The target is the DUF551 domain-containing protein from Flavonifractor plautii.

Target sequence: MSKWISVKERLPTSSAKYIACVRDRNDAKWTVCADWSCEMRSWFGEFGEIKNKVTHWMPLPDPPKEDMA

Starting minibinder: MRVRITPDLSDDGVYQVRAPEGLLVAVKVERNKLFVIVQDEDGNPAIAEYDNVEELIRRGARLEISGKIIVDVVSVKRDGDDVDIEFEIRPA

In silico complex, binder last:
């Protein structure tokens, strides 16, 4: 349902938190929750600017709908 | 288990990998300084600071997180501004 958006096709238009897919030089991939800054055109994590290559991003999913306690 | 991070000393910022059990292992470059960062799934961090990569080579690093996990630096190789750091992750 949710769909990865390639950074080569477009970048986020709002400075906000997204799910980002990152890659290292050995093709290992993983996902992180990262802030995109429109002003700096960079991705930021808790510890600073993320230097891993970000290949894709998508909006955060809505919280789960868990009704009962 | 082993993970690797390959920072570029000329490009300040955070170089990170996701390791098993929700662990985050990262190296932050800030000018010539290095920070070795480990964060568990709950967000608890352990951080060690080094004035340069030569200090990291000499001192090594061992970080314990949550009393459960030990992360050791087991190899540091440098080629100019490219650094290749290998970590071993094991139970405490």

All structures and outcomes here are computed rather than measured, so every statement about binding is a prediction.

Step 1 mutates binder Asp12 to Leu, and predicted affinity falls sharply from that of the starting sequence, our working design. Asp12 sits in a loop and only grazes target Lys51. With Leu, the binder cannot be placed reliably on the target, more of an effect than so slight a contact explains.

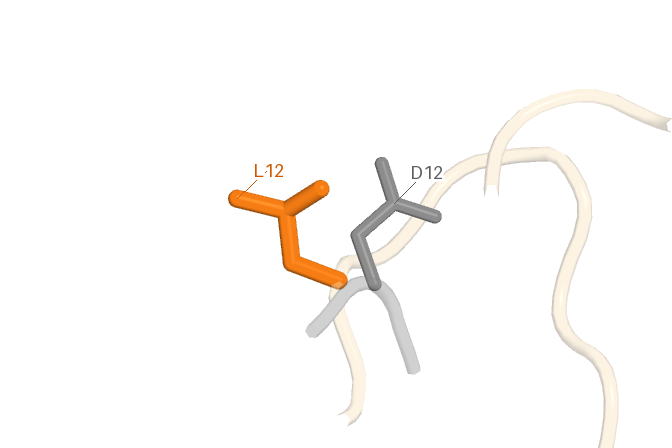
Asp12 to Leu overlaid on the earlier pose, with the old side chain gray, the new orange, and target residues, blue in close-ups, too distant to draw. Dashes in these pictures mark polar contacts in a single prediction; the text counts only contacts that most of the models share.

In step 2, Tyr15 to Phe, applied to the binder's second strand, yields a much looser predicted binder. Tyr15 lies against target Lys51. Phe keeps the ring but lacks the hydroxyl, and no trustworthy complex emerges to show why that matters.

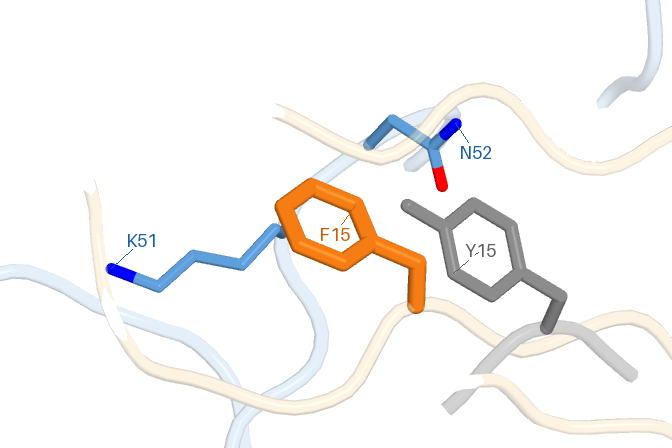
Binder Tyr15 to Phe, beside target Lys51 and Asn52.

With Asp11 to Val and Gln16 to Gly in step 3, the binder is predicted to hold the target far less firmly. Loop residue Asp11 forms a salt bridge with target Lys51, and the backbone of Gln16 hydrogen-bonds to target Asn52. The variant's placement is uncertain. Losing the charge or making strand 2 more flexible could each be responsible.

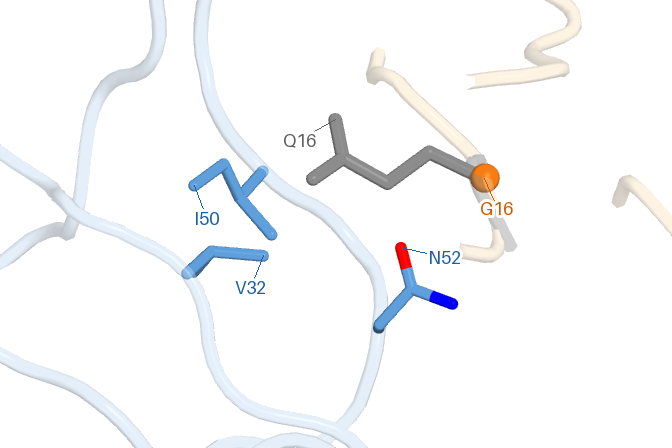
Binder Gln16 to Gly on the earlier pose, with target Val32, Ile50 and Asn52.

Were the binder to take on Val14 to Ile and Tyr15 to Ile, as in step 4, the expected result would be a large loss of binding. Val14 rests on target Phe47, Gly48 and Glu49, and its backbone pairs with that of target Glu49 and Lys51. The variant has no dependable binding mode. Extra bulk may disturb this pairing, or target Lys51 may need the lost ring.

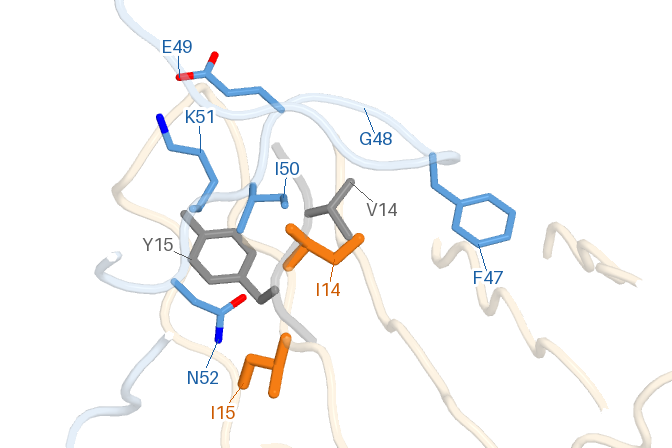
Binder Val14 to Ile and Tyr15 to Ile on the earlier pose, along target Phe47 through Asn52.

Step 5 presents a binder carrying Lys28 to Phe and Ile37 to Met, which falls far short of the working design in predicted binding. Lys28, on strand 3, hydrogen-bonds to the backbone of target Phe47, while Ile37, on strand 4, presses against the same residue. A Phe side chain cannot donate that bond, but without a reliable complex the cause stays open.

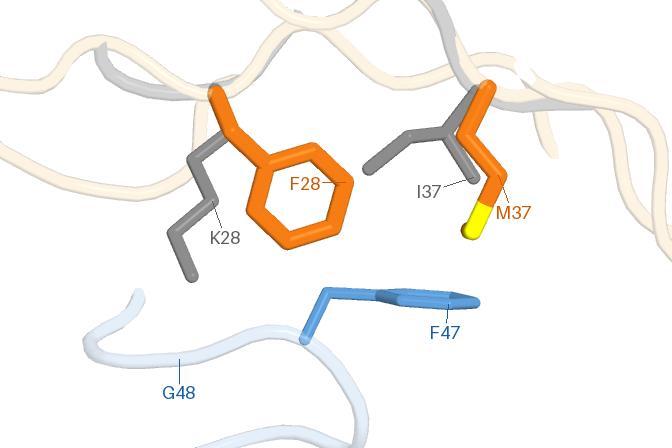
Binder Lys28 to Phe and Ile37 to Met on the earlier pose, with target Phe47 and Gly48.

In step 6, changing binder Val14 to Leu and Ile37 to Phe seems to hurt predicted binding badly. Both original side chains are beta-branched, which suits strands, and both touch target Phe47. Their larger replacements may crowd it, although the model is too uncertain to show this.

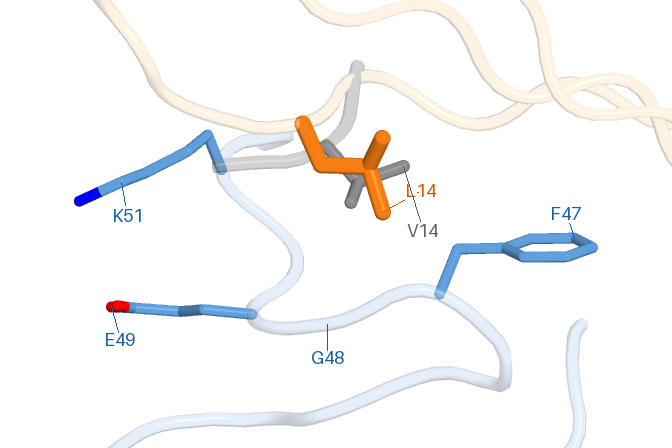
Binder Val14 to Leu, with target Phe47, Gly48, Glu49 and Lys51.

Following Leu24 to Ala and Lys28 to Tyr in step 7, the binder's computed affinity drops steeply. On strand 3, Leu24 brushes target Phe47 and Lys28 bonds to its backbone. Shortening one and replacing the other's flexible amine with a ring plausibly undermines this patch, and no clear docking position remains.

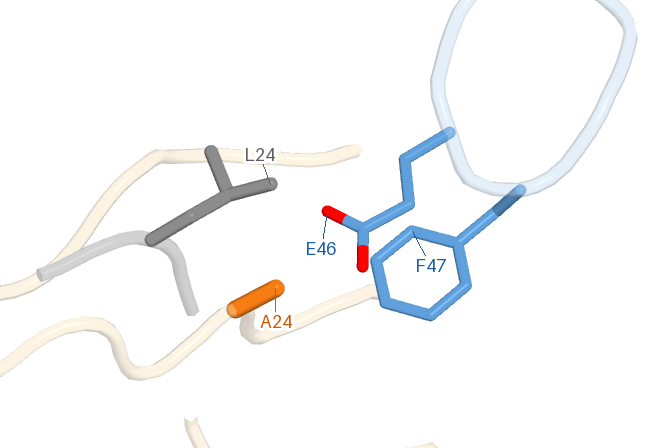
Binder Leu24 to Ala, near target Glu46 and Phe47.

Step 8 applies Val17 to Lys and Lys28 to Glu, yielding a far looser binder in the prediction. Binder Val17 offers target Trp30 a nonpolar surface, where Lys brings a charge, and a carboxylate at 28 cannot donate the hydrogen bond to target Phe47. Either could explain why the variant cannot be positioned with confidence.

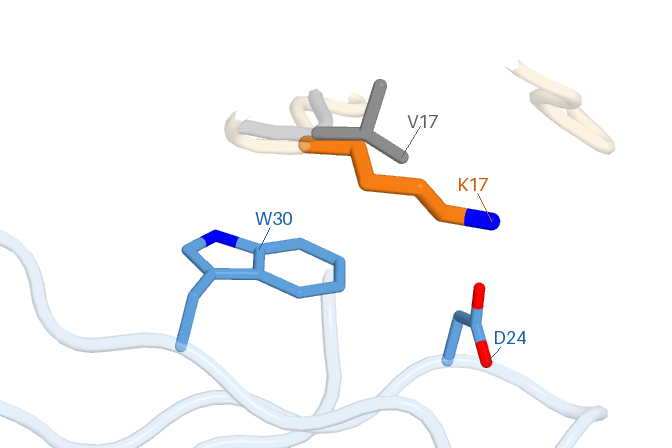
Binder Val17 to Lys on the earlier pose, with target Asp24 and Trp30.

With Asp12 to Lys and Arg18 to Glu in step 9, the modeled binder holds the target less firmly. Position 12 still just reaches target Lys51. Arg18 lies against target Trp30, whereas Glu only skims Trp30 through Cys33, perhaps because a short, negative side chain suits an aromatic face poorly. Binder Val14 also loses its packing with target Glu49. New contacts from binder Gln16 to target Ile50 and binder Asp82 to target Arg25 do not compensate.

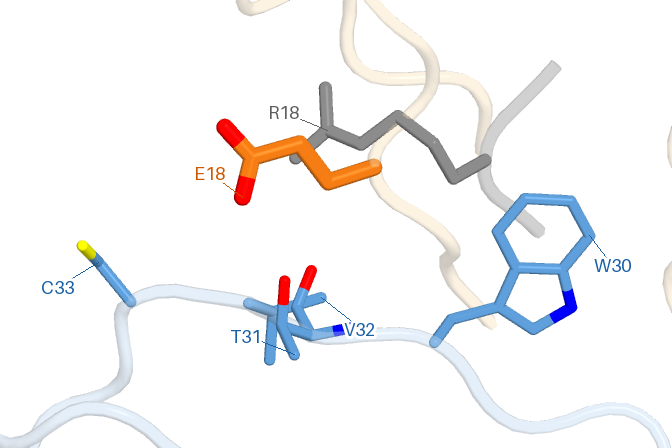
Binder Arg18 to Glu, with target Trp30, Thr31, Val32 and Cys33.

Giving the binder Gly13 to Ala and Ile37 to Leu in step 10 would bring a large predicted loss of binding. Gly13 lightly touches target Glu49 and Lys51, and Ile37 supports target Phe47. No reliable complex results. There may be little room at 13, or Leu may be the wrong shape at 37.

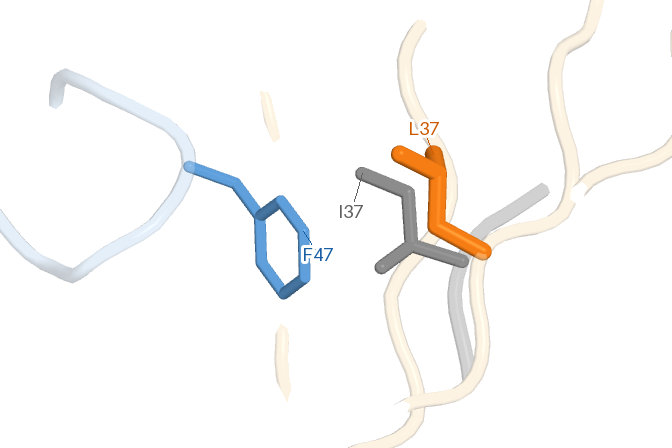
Binder Ile37 to Leu, beside target Phe47.

The binder of step 11, carrying Arg4 to Tyr and Arg18 to Phe, roughly matches the working design in predicted binding. On strand 1, Tyr4 reaches target Arg25 where Arg4 has no lasting contact, and Phe18 covers target Val32 as well as Trp30. Binder Asp84 gains a salt bridge to Arg25, but binder Asp11 loses its packing with target Lys51. These changes may cancel, and neither mutation is kept.

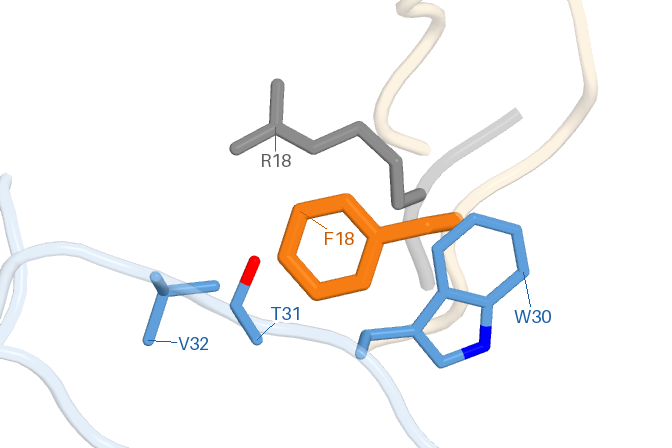
Binder Arg18 to Phe, with target Trp30, Thr31 and Val32.

In step 12, the binder's Gly13 to Asp mutation seems to hurt greatly in the prediction. The glycine lies close to target Glu49 and Lys51, and the variant has no convincing placement. Since Ala here also accompanies a large loss, the site may need glycine's small size or backbone freedom. The working design is still the starting sequence.

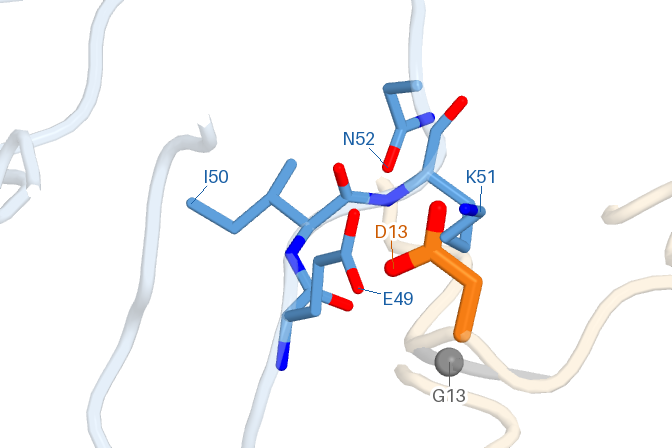
Binder Gly13 to Asp on the earlier pose, with target Glu49 through Asn52.

Following Arg4 to Ser and Val17 to Ala in step 13, the binder's predicted affinity increases. The mutated residues' contacts do not explain this: Ser4 has no consistent partner, and Ala17 touches target Trp30 less than Val does. Elsewhere, target Arg25 gains a hydrogen bond from the backbone of binder Thr6 and a salt bridge with binder Asp82, while binder Val14 loses packing with target Glu49. Removing a positive charge near Arg25 may help, or smaller residues may let the binder settle differently. Both mutations enter the working design.

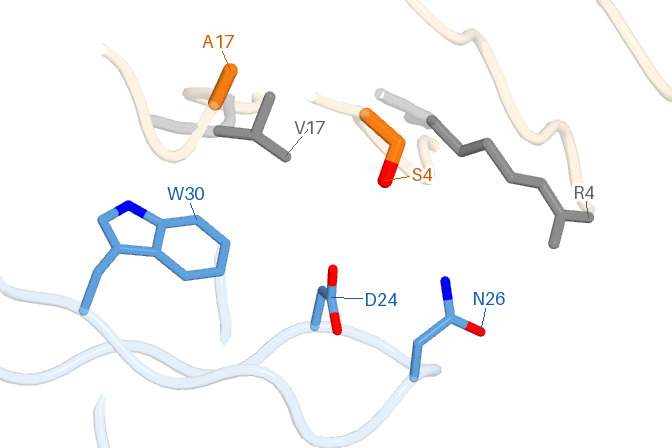
Binder Arg4 to Ser and Val17 to Ala, with target Asp24, Asn26 and Trp30.

In step 14, Gln16 to Met, applied to this new design, yields a tighter predicted binder. Met keeps the backbone hydrogen bond to target Asn52 and adds packing against target Trp30, Ile50 and Asn52. A flexible, nonpolar side chain probably fits this largely hydrophobic site better than an amide does. The backbone of binder Arg18 now bonds to target Asp24, although some contacts with target Arg25 and Phe47 fade. This single mutation earns the credit and is carried forward.

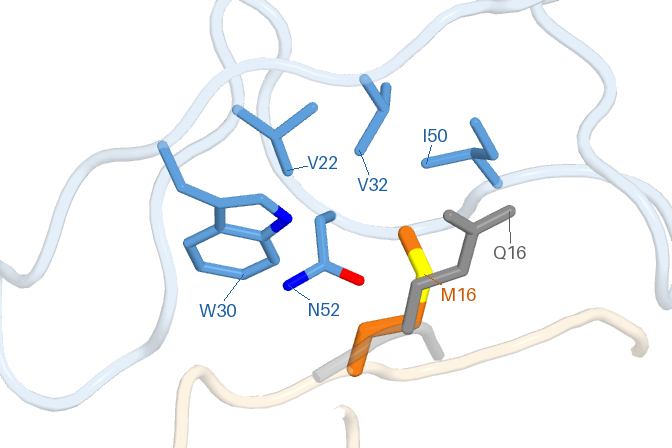
Binder Gln16 to Met, among target Val22, Trp30, Val32, Ile50 and Asn52.

With Met16 to Gln and Ile47 to Thr in step 15, the binder is expected to hold the target much less firmly. Gln retains the bond to target Asn52, but Met's packing disappears, along with the bond from binder Arg18 to target Asp24. On strand 5, Thr47 gives up a faint contact with target Phe47. The result supports the value of Met16, though Thr may contribute.

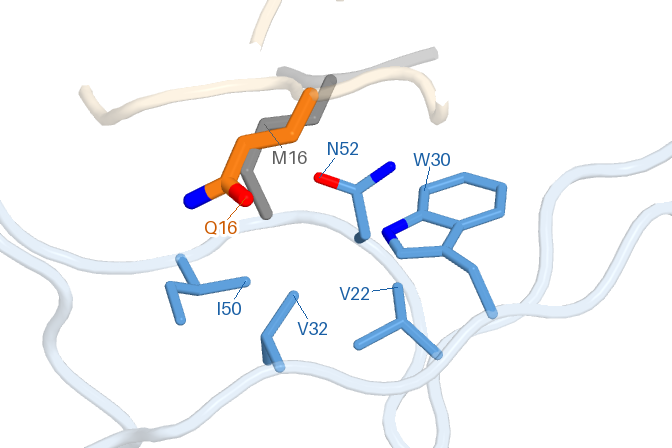
Binder Met16 to Gln, with target Trp30, Ile50 and Asn52.

Were the binder to adopt Ser4 to Arg and Met16 to Tyr in step 16, predicted binding would suffer heavily. In the working design, Ser4 now hydrogen-bonds to target Asn26, which Arg hardly contacts. Tyr16 keeps target Ile50 and the backbone bond to Asn52 but no longer packs against Trp30, and binder Arg18 again loses target Asp24. A rigid ring may fit less well than Met, but the two mutations cannot be separated.

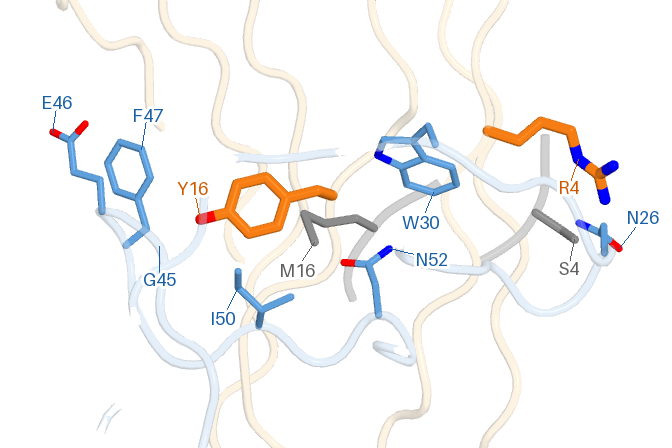
Binder Ser4 to Arg and Met16 to Tyr, with target Asn26, Trp30, Phe47, Ile50 and Asn52.

Step 17 gives a binder carrying Thr6 to Leu and Tyr15 to Trp, which outperforms the working design in predicted binding. The partners are unchanged: loop position 6 meets target Arg25, and position 15 meets target Lys51. Larger nonpolar surfaces may better cover the hydrocarbon stems of these long, charged residues. Binder Lys28 also gains packing against target Phe47. Both mutations are kept.

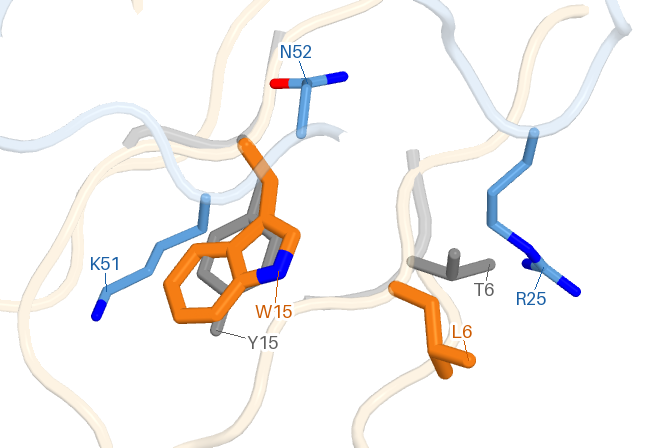
Binder Thr6 to Leu and Tyr15 to Trp, with target Arg25, Lys51 and Asn52.

In step 18, changing binder Val3 to Ile and Gln39 to Lys seems to do little to predicted binding. Position 3 loses a marginal contact with target Asn26. On strand 4, position 39 stays against target Phe47 and trades a hydrogen bond with target Glu46 for a salt bridge, whose benefit may be offset by the cost of shedding water. The working design is unchanged.

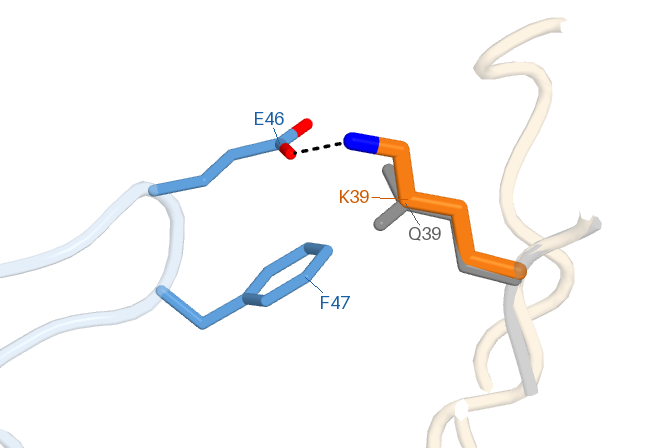
Binder Gln39 to Lys, beside target Glu46 and Phe47.

Following binder Asp12 to Asn and Asn52 to Ser in step 19, computed affinity is about maintained. Both loop positions are peripheral: 12 skims target Glu49 and Lys51 before and after, and 52 has no regular target contact in either form. Neither mutation is retained.

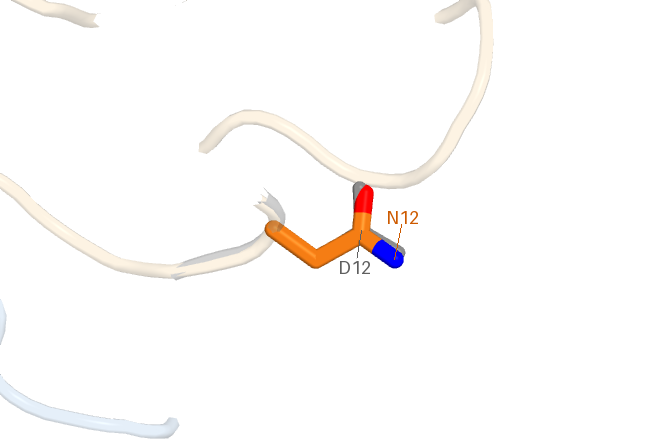
Binder Asp12 to Asn, with no target residue near enough to draw.

The best design overall combines Arg4 to Ser, Thr6 to Leu, Tyr15 to Trp, Gln16 to Met and Val17 to Ala. It is predicted to bind far better than the start, with a confidently modeled interface.

Final sequence: MRVSILPDLSDDGVWMARAPEGLLVAVKVERNKLFVIVQDEDGNPAIAEYDNVEELIRRGARLEISGKIIVDVVSVKRDGDDVDIEFEIRPA

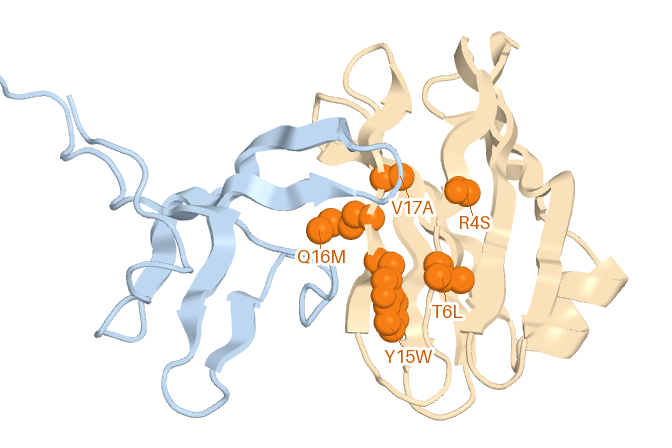
The final complex, with the target pale blue, the binder pale orange and side chains that differ from the start as orange spheres.

The predictions favor a binder whose second strand carries the interface, with Val14 pairing its backbone to target Glu49 and Lys51. The clearest side-chain preference is flexible, nonpolar Met at 16, between target Trp30 and Ile50. Target Lys51 is met by acidic Asp11 and aromatic Trp15, and target Arg25 by Ser4, Leu6 and Asp84. Trp15 and Leu6 are supported only as a pair, as are the small Ser4 and Ala17. Binder position 18 appears to need a broad surface, such as Arg or Phe, against target Trp30.

Around target Phe47, the predictions favor keeping the binder's hydrogen-bond donor Lys28, branched Ile37, and Gln or Lys at 39 to meet target Glu46. They argue directly against binder Leu12, Asp13 and Phe15. On the weaker evidence of paired mutations, they also discourage enlarging Val14, placing an acid at 18, or replacing Asp11, Lys28 or Ile37.